Researcher: The target is a ferroxidase from Gastropoda, with this sequence: MELHTASKKQLTPSPQSVISAEEYENLVADTLVSLAECFEDLPEKINCSKDYDVTYHDGVLTISLGGSLGTYVINKQSPNRQIWLSSPKSGPKRYDYEDGRWIYHRGREGLHSLLEKELSEILQTPINLSSCFCYS

The starting minibinder is: MKLKFKDKDGKEYEIEAEFDPDEEESIATPKPIEGAEVVVRFFKPADLDEEDVWFVQILLIKDGKVSINNKLMREEELQ

Backbone model:
């Protein structure tokens, strides 16, 4: 077994967001599944690239926008009880669960807000994720 | 710089990725390798007090499946 962190493991970085491992797994799964469903349905509502592709497997959601637009990767990170994002537009971000939403570890913006903002700009149409689990 | 890692079957890979020590969170997108898209994430660990250590995560994306490799590396190894 590899230990990739220092000799001590630390709990979550926020005392206000301490959740059990079981609670985290349920919350993150529901969040990623609802996002996957929303993005899988997106081509029925807007004109997407023929190469647009969404996959969700083993806690990893990928949203390939097609062409040179890049790929979003959103995955669970169970050791940290976080969601991790790779955005082709804004780079990597780590999100903590806080009061019903996933909040950027180094700021105050939520995961869904960032996705709506960036994808609305990239796809040149309003993207609404309000039906997704843990939306805020 | 060059990053070496192994998959679950012990196969070794070497990729070229750009690293910026002035960005506490950054991403590199090297050329695909053996048909897999590659994404590298660089993070300063928030829960560690060591200034010269980075968490490096390498994602291989192929056929809708993602393989994740995690490394803890000193900054001198990344330059």

Modeller: All structures and binding changes here are computed predictions, not measurements.

Researcher: Does mutating the binder from E to H at position 24, K to E at 44 and I to N at 68 leave binding intact?

Modeller: No, it is predicted to impair binding severely. In the starting design, our baseline, E24 forms a salt bridge with target R106, K44's backbone hydrogen-bonds to target R94, and I68 grazes target V60 and N75. The variant has no reliable pose. Losing the salt bridge may matter, but the mutations cannot be separated.

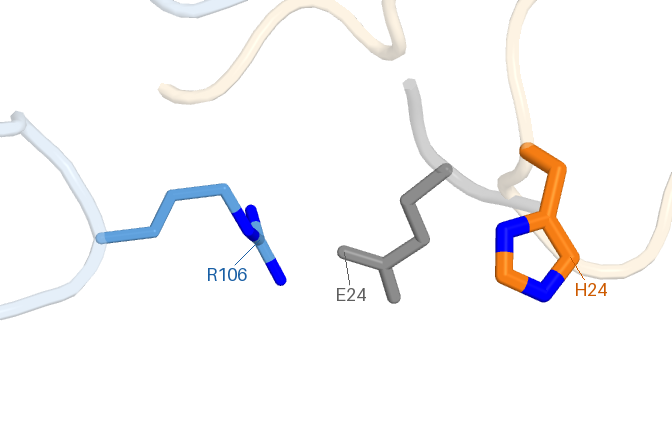
E to H at position 24, laid onto the earlier pose near target R106, with the old side chain gray, the new one orange and target residues blue. Dashes in these pictures mark polar contacts in a single prediction; the discussion ignores those that don't recur across predictions.

Researcher: Should a design with F to Y at position 19, S to I at 26, V to A at 38 and N to R at 70 bind worse than the baseline?

Modeller: Yes, it is expected to bind worse, and its placement is uncertain. Only S26 reaches the target in the baseline, brushing P92, so the contacts explain little.

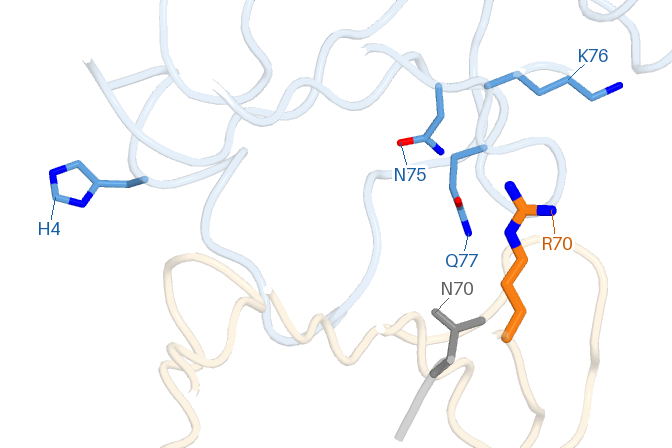
N to R at position 70, with target H4, N75, K76 and Q77.

Researcher: Is the binder tighter or looser with E to Q at position 25, R to Q at 41, D to E at 47 and V to N at 66?

Modeller: Much looser in the prediction, with no dependable pose. Strand residue E25 pairs with target R94 and R106, salt bridges that neutral glutamine cannot make. R41 hydrogen-bonds to target N75, S86 and the V73 backbone, while V66 rests on target V60, a nonpolar partner ill suited to asparagine. D47 has no lasting contact. Any of several losses could contribute.

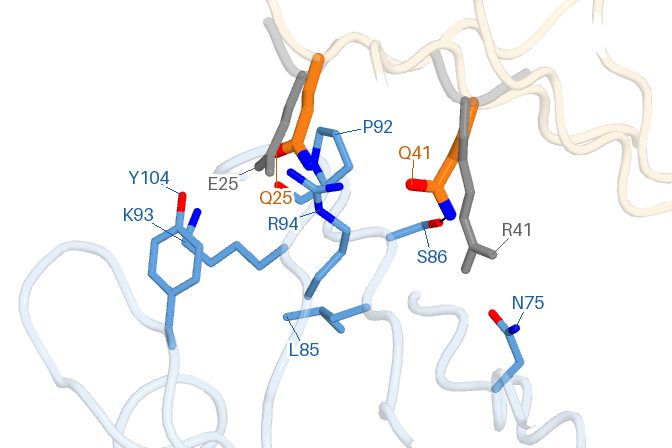
E to Q at position 25 and R to Q at 41, with target N75, S86, R94 and Y104.

Researcher: Does A to E at position 46 preserve binding?

Modeller: Yes, predicted binding is essentially untouched. The loop alanine only skims target H105, whereas glutamate hydrogen-bonds to target Q82 and H105 and forms a salt bridge with R94. The cost of stripping water from a charged group may offset those gains. The baseline stays.

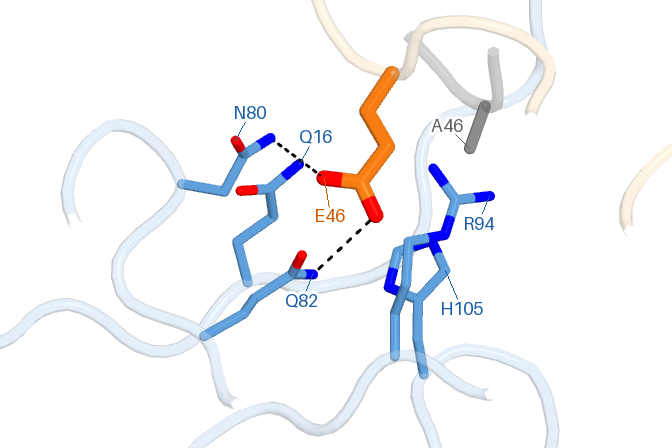
A to E at position 46, with target Q82, R94 and H105.

Researcher: Should V to I at position 39 weaken binding?

Modeller: No, it is modelled as about the same. This strand valine grazes target S86. The larger isoleucine also reaches target T71 and V73 as the pose shifts, but all these contacts are faint. The mutation is not kept.

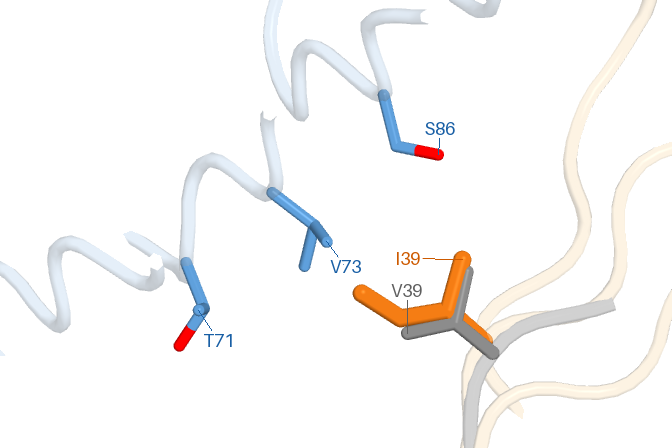
V to I at position 39, with target T71, V73 and S86.

Researcher: Is a design with F to Y at position 19, S to A at 26, K to A at 44 and D to G at 52 tighter or looser?

Modeller: Predicted looser, with an unresolved pose. F19 and D52 have no steady target partner, S26 only brushes target P92, and alanine could in principle keep K44's backbone bond to target R94. The contacts identify no clear cause.

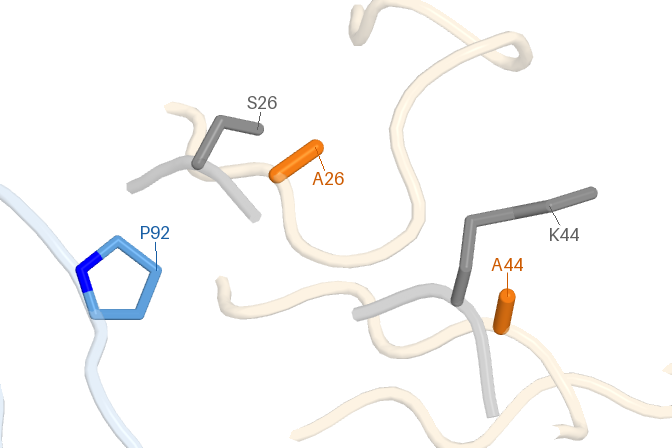
S to A at position 26 and K to A at 44, with target P92.

Researcher: Does binding survive E to Q at position 25, K to R at 65, N to L at 70 and K to R at 71?

Modeller: It is predicted to weaken, and no pose is trustworthy. K65 merely skims target H57, and N70 and K71 lack steady contacts. That makes the loss of E25's charge beside target R94 and R106 the natural suspect, though it is not isolated.

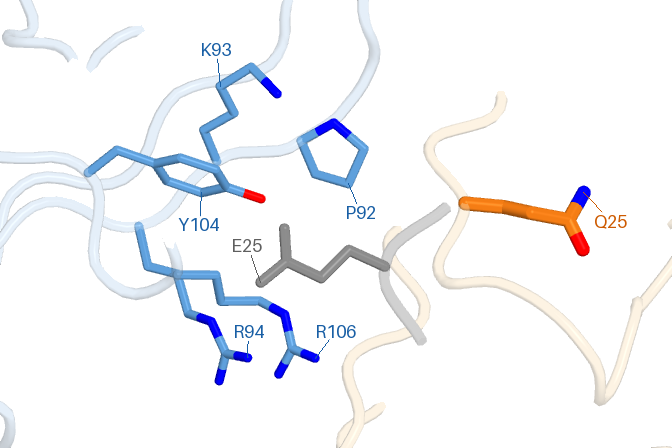
E to Q at position 25, laid onto the earlier pose near target R94, Y104 and R106.

Researcher: Should E to Y at position 24, S to L at 26, R to L at 41 and K to H at 65 make binding worse?

Modeller: Yes, far worse by prediction, with no settled placement. Tyrosine cannot replace E24's salt bridge with target R106, and leucine cannot supply R41's side-chain hydrogen bonds. S26 and K65 have only marginal contacts, but cannot be ruled out.

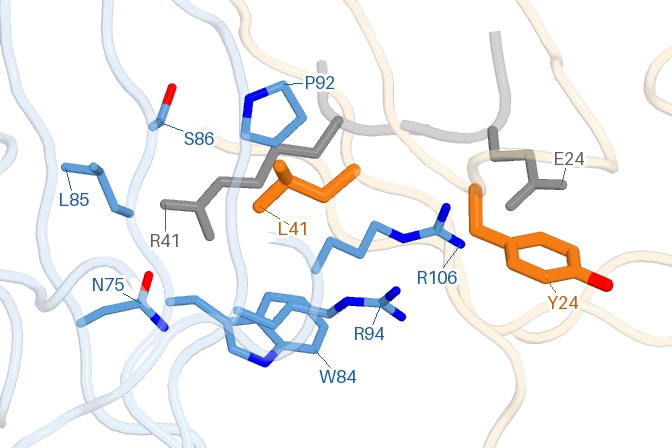
R to L at position 41 and E to Y at 24, with target N75, W84, S86 and R106.

Researcher: With only S to A at position 26, is the binder tighter or looser?

Modeller: Looser, as modelled, and the pose becomes uncertain. Serine's glancing contact with target P92 hardly explains that. Its hydroxyl may help shape the strand between E25 and I27, which both engage the target. This position could also contribute to the earlier losses in designs that change it.

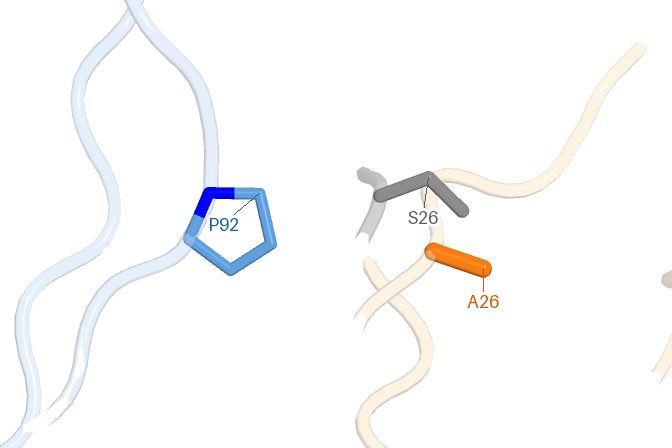
S to A at position 26, with target P92.

Researcher: Is binding intact after K to R at position 2, S to A at 26 and F to L at 55?

Modeller: No, it is expected to suffer, again without a reliable pose. K2 has no steady target contact, while F55 lies against target W84. Because the mutation at 26 is unfavorable alone, this says little about needing an aromatic ring at 55.

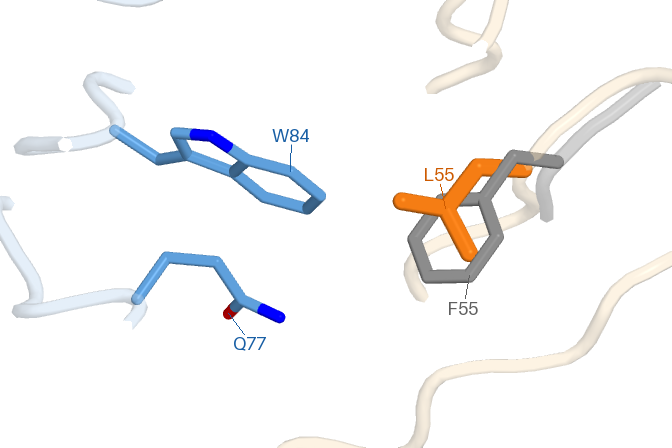
F to L at position 55, with target Q77 and W84.

Researcher: Should R to N at position 41 bind worse than the baseline?

Modeller: No, it is predicted to bind far better, and becomes the new baseline. Arginine on this central strand hydrogen-bonds to target V73, N75 and S86 and leans on W84. Asparagine keeps the S86 bond and lies against target P92. The pose shifts: binder I61 now packs against target T71, and I68 against V60 and N75, while I27 loses its packing with target S86 and Q57 with W84. A short polar side chain may let the sheets fit together better. The longer glutamine and nonpolar leucine appear only alongside other mutations, so their own effects are unknown.

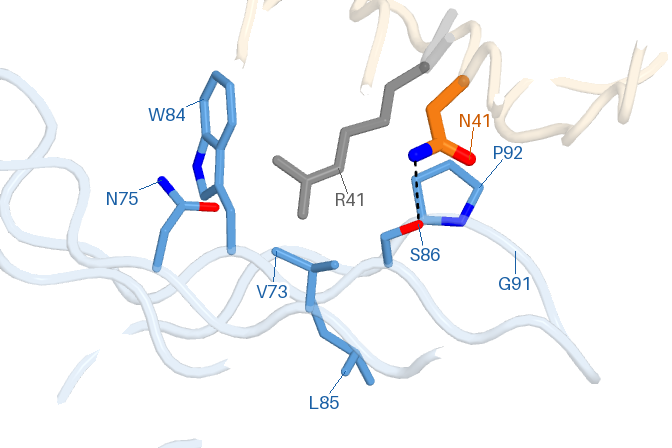
R to N at position 41, with target V73, N75, W84, S86 and P92.

Researcher: Against that baseline, is M to P at position 1, P to S at 45, A to E at 46 and F to E at 55 tighter or looser?

Modeller: Predicted tighter, and all four carry forward. Positions 1 and 45 make no steady target contact before or after. E46 gains packing and a hydrogen bond with target H105, and E55 rests on target W84 as phenylalanine does, so the ring is dispensable here. Binder Q57 gains a hydrogen bond to target N75 while E37 loses one to T71, and I27 replaces E25 against target P92. Added negative charge may suit this arginine-bearing region, but no single mutation earns the credit.

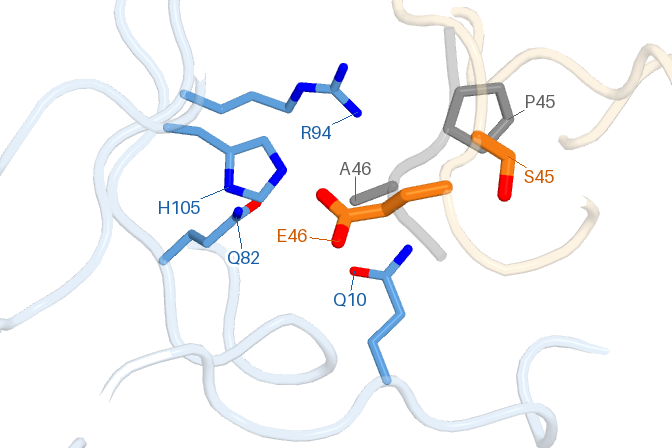
A to E at position 46 and P to S at 45, with target Q10, Q82, R94 and H105.

Researcher: Does K to R at position 71 leave binding intact?

Modeller: Yes, the prediction is essentially unchanged. Lysine has no steady partner and arginine only brushes target M1, so this conservative swap seems peripheral. The baseline stands.

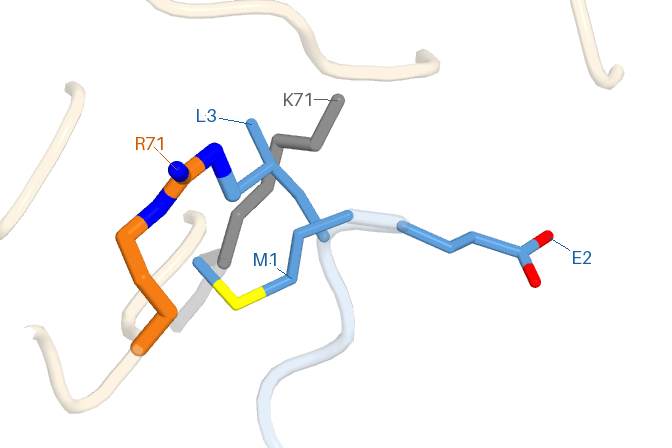
K to R at position 71, with target M1, E2 and L3.

Researcher: Should E to A at position 25, E to D at 46, K to E at 71 and E to D at 77 bind worse?

Modeller: Yes, worse in the model. A25 merely grazes target P92, giving up the salt bridge to R94, the hydrogen bond to Y104 and packing against R106. The shorter D46 trades target H105 for a salt bridge with R94. As the pose shifts, binder E55 also pairs with R94, and Q57 loses its bond to target N75. Positions 71 and 77 remain without steady contacts. Other acids reaching R94 apparently do not make up for the losses.

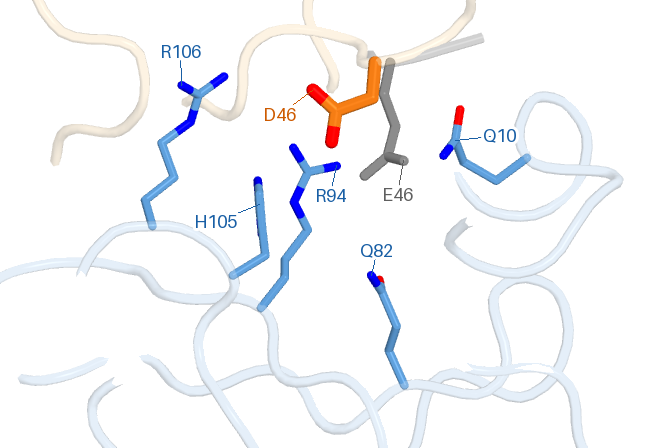
E to D at position 46, with target Q82, R94, H105 and R106.

Researcher: Is E to I at position 25, V to I at 53 and E to G at 77 tighter or looser?

Modeller: Computed to be looser, so the baseline holds. I25 packs against target P92 and Y104 but can form neither glutamate's salt bridge nor its hydrogen bond. Binder E46 switches its packing from target H105 to R94. Positions 53 and 77 have no steady contacts either way, suggesting that nonpolar bulk is a poor substitute for the acid at 25.

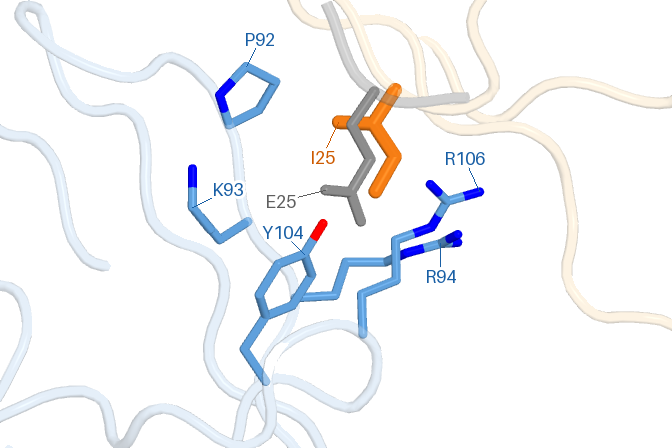
E to I at position 25, with target P92, R94, Y104 and R106.

Researcher: Do V to I at position 39, L to I at 59 and K to R at 71 preserve binding?

Modeller: Yes, and they are predicted to improve it, so all are kept. I39 extends valine's light contact with target S86 to T71 and V73, I59 packs against V73 as leucine does, and R71 has no steady contact. Binder E37 regains its bond to target T71 and V66 gains packing on T62, while I27 leaves target P92 and K44 loses its backbone bond to R94. Isoleucine favors strands and may refine the fit. The mutations at 39 and 71 are each neutral alone, which hints at 59 or the combination without isolating either.

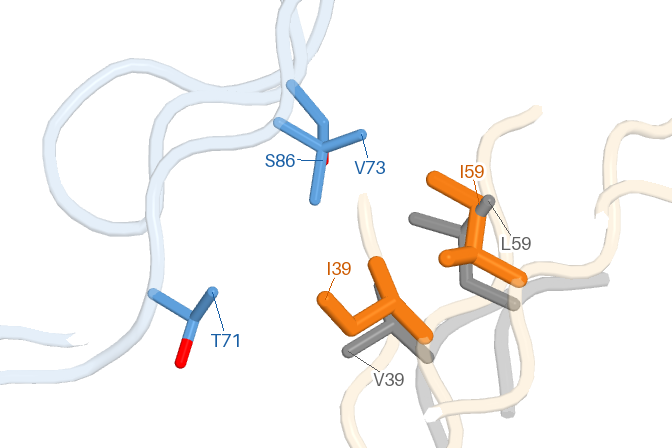
L to I at position 59 and V to I at 39, with target T71, V73 and S86.

Researcher: Which design is best overall?

Modeller: That last one, with a confident modelled interface and far better predicted binding than the start: PKLKFKDKDGKEYEIEAEFDPDEEESIATPKPIEGAEVIVNFFKSEDLDEEDVWEVQIILIKDGKVSINNRLMREEELQ

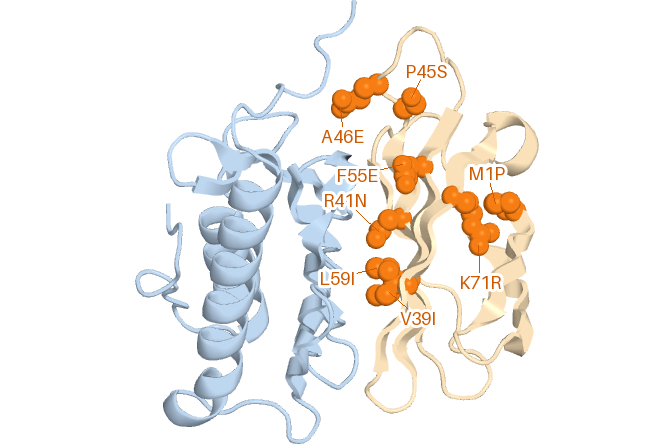
The final complex, with the target pale blue, the binder pale orange and side chains that differ from the start as orange spheres.

Researcher: What does this target want from a binder?

Modeller: The predictions favor short, polar asparagine at binder position 41, against target S86 and P92; this is the clearest gain from one mutation. They favor glutamates at 24, 25 and 46 facing target R106, R94, Y104 and H105, although 24 and 25 change only in combinations and E46 alone is neutral.

Binder F43 covers target W84, P92 and R94, with E55 and Q57 also against W84, and Q57 and E37 hydrogen-bond to target N75 and T71. Branched nonpolar residues at binder 59, 61, 66 and 68 cover target V73, T71, V60 and T62.

The predictions argue against long arginine at 41, removing the acids at 24 and 25, and replacing S26, despite how little that serine contacts the target.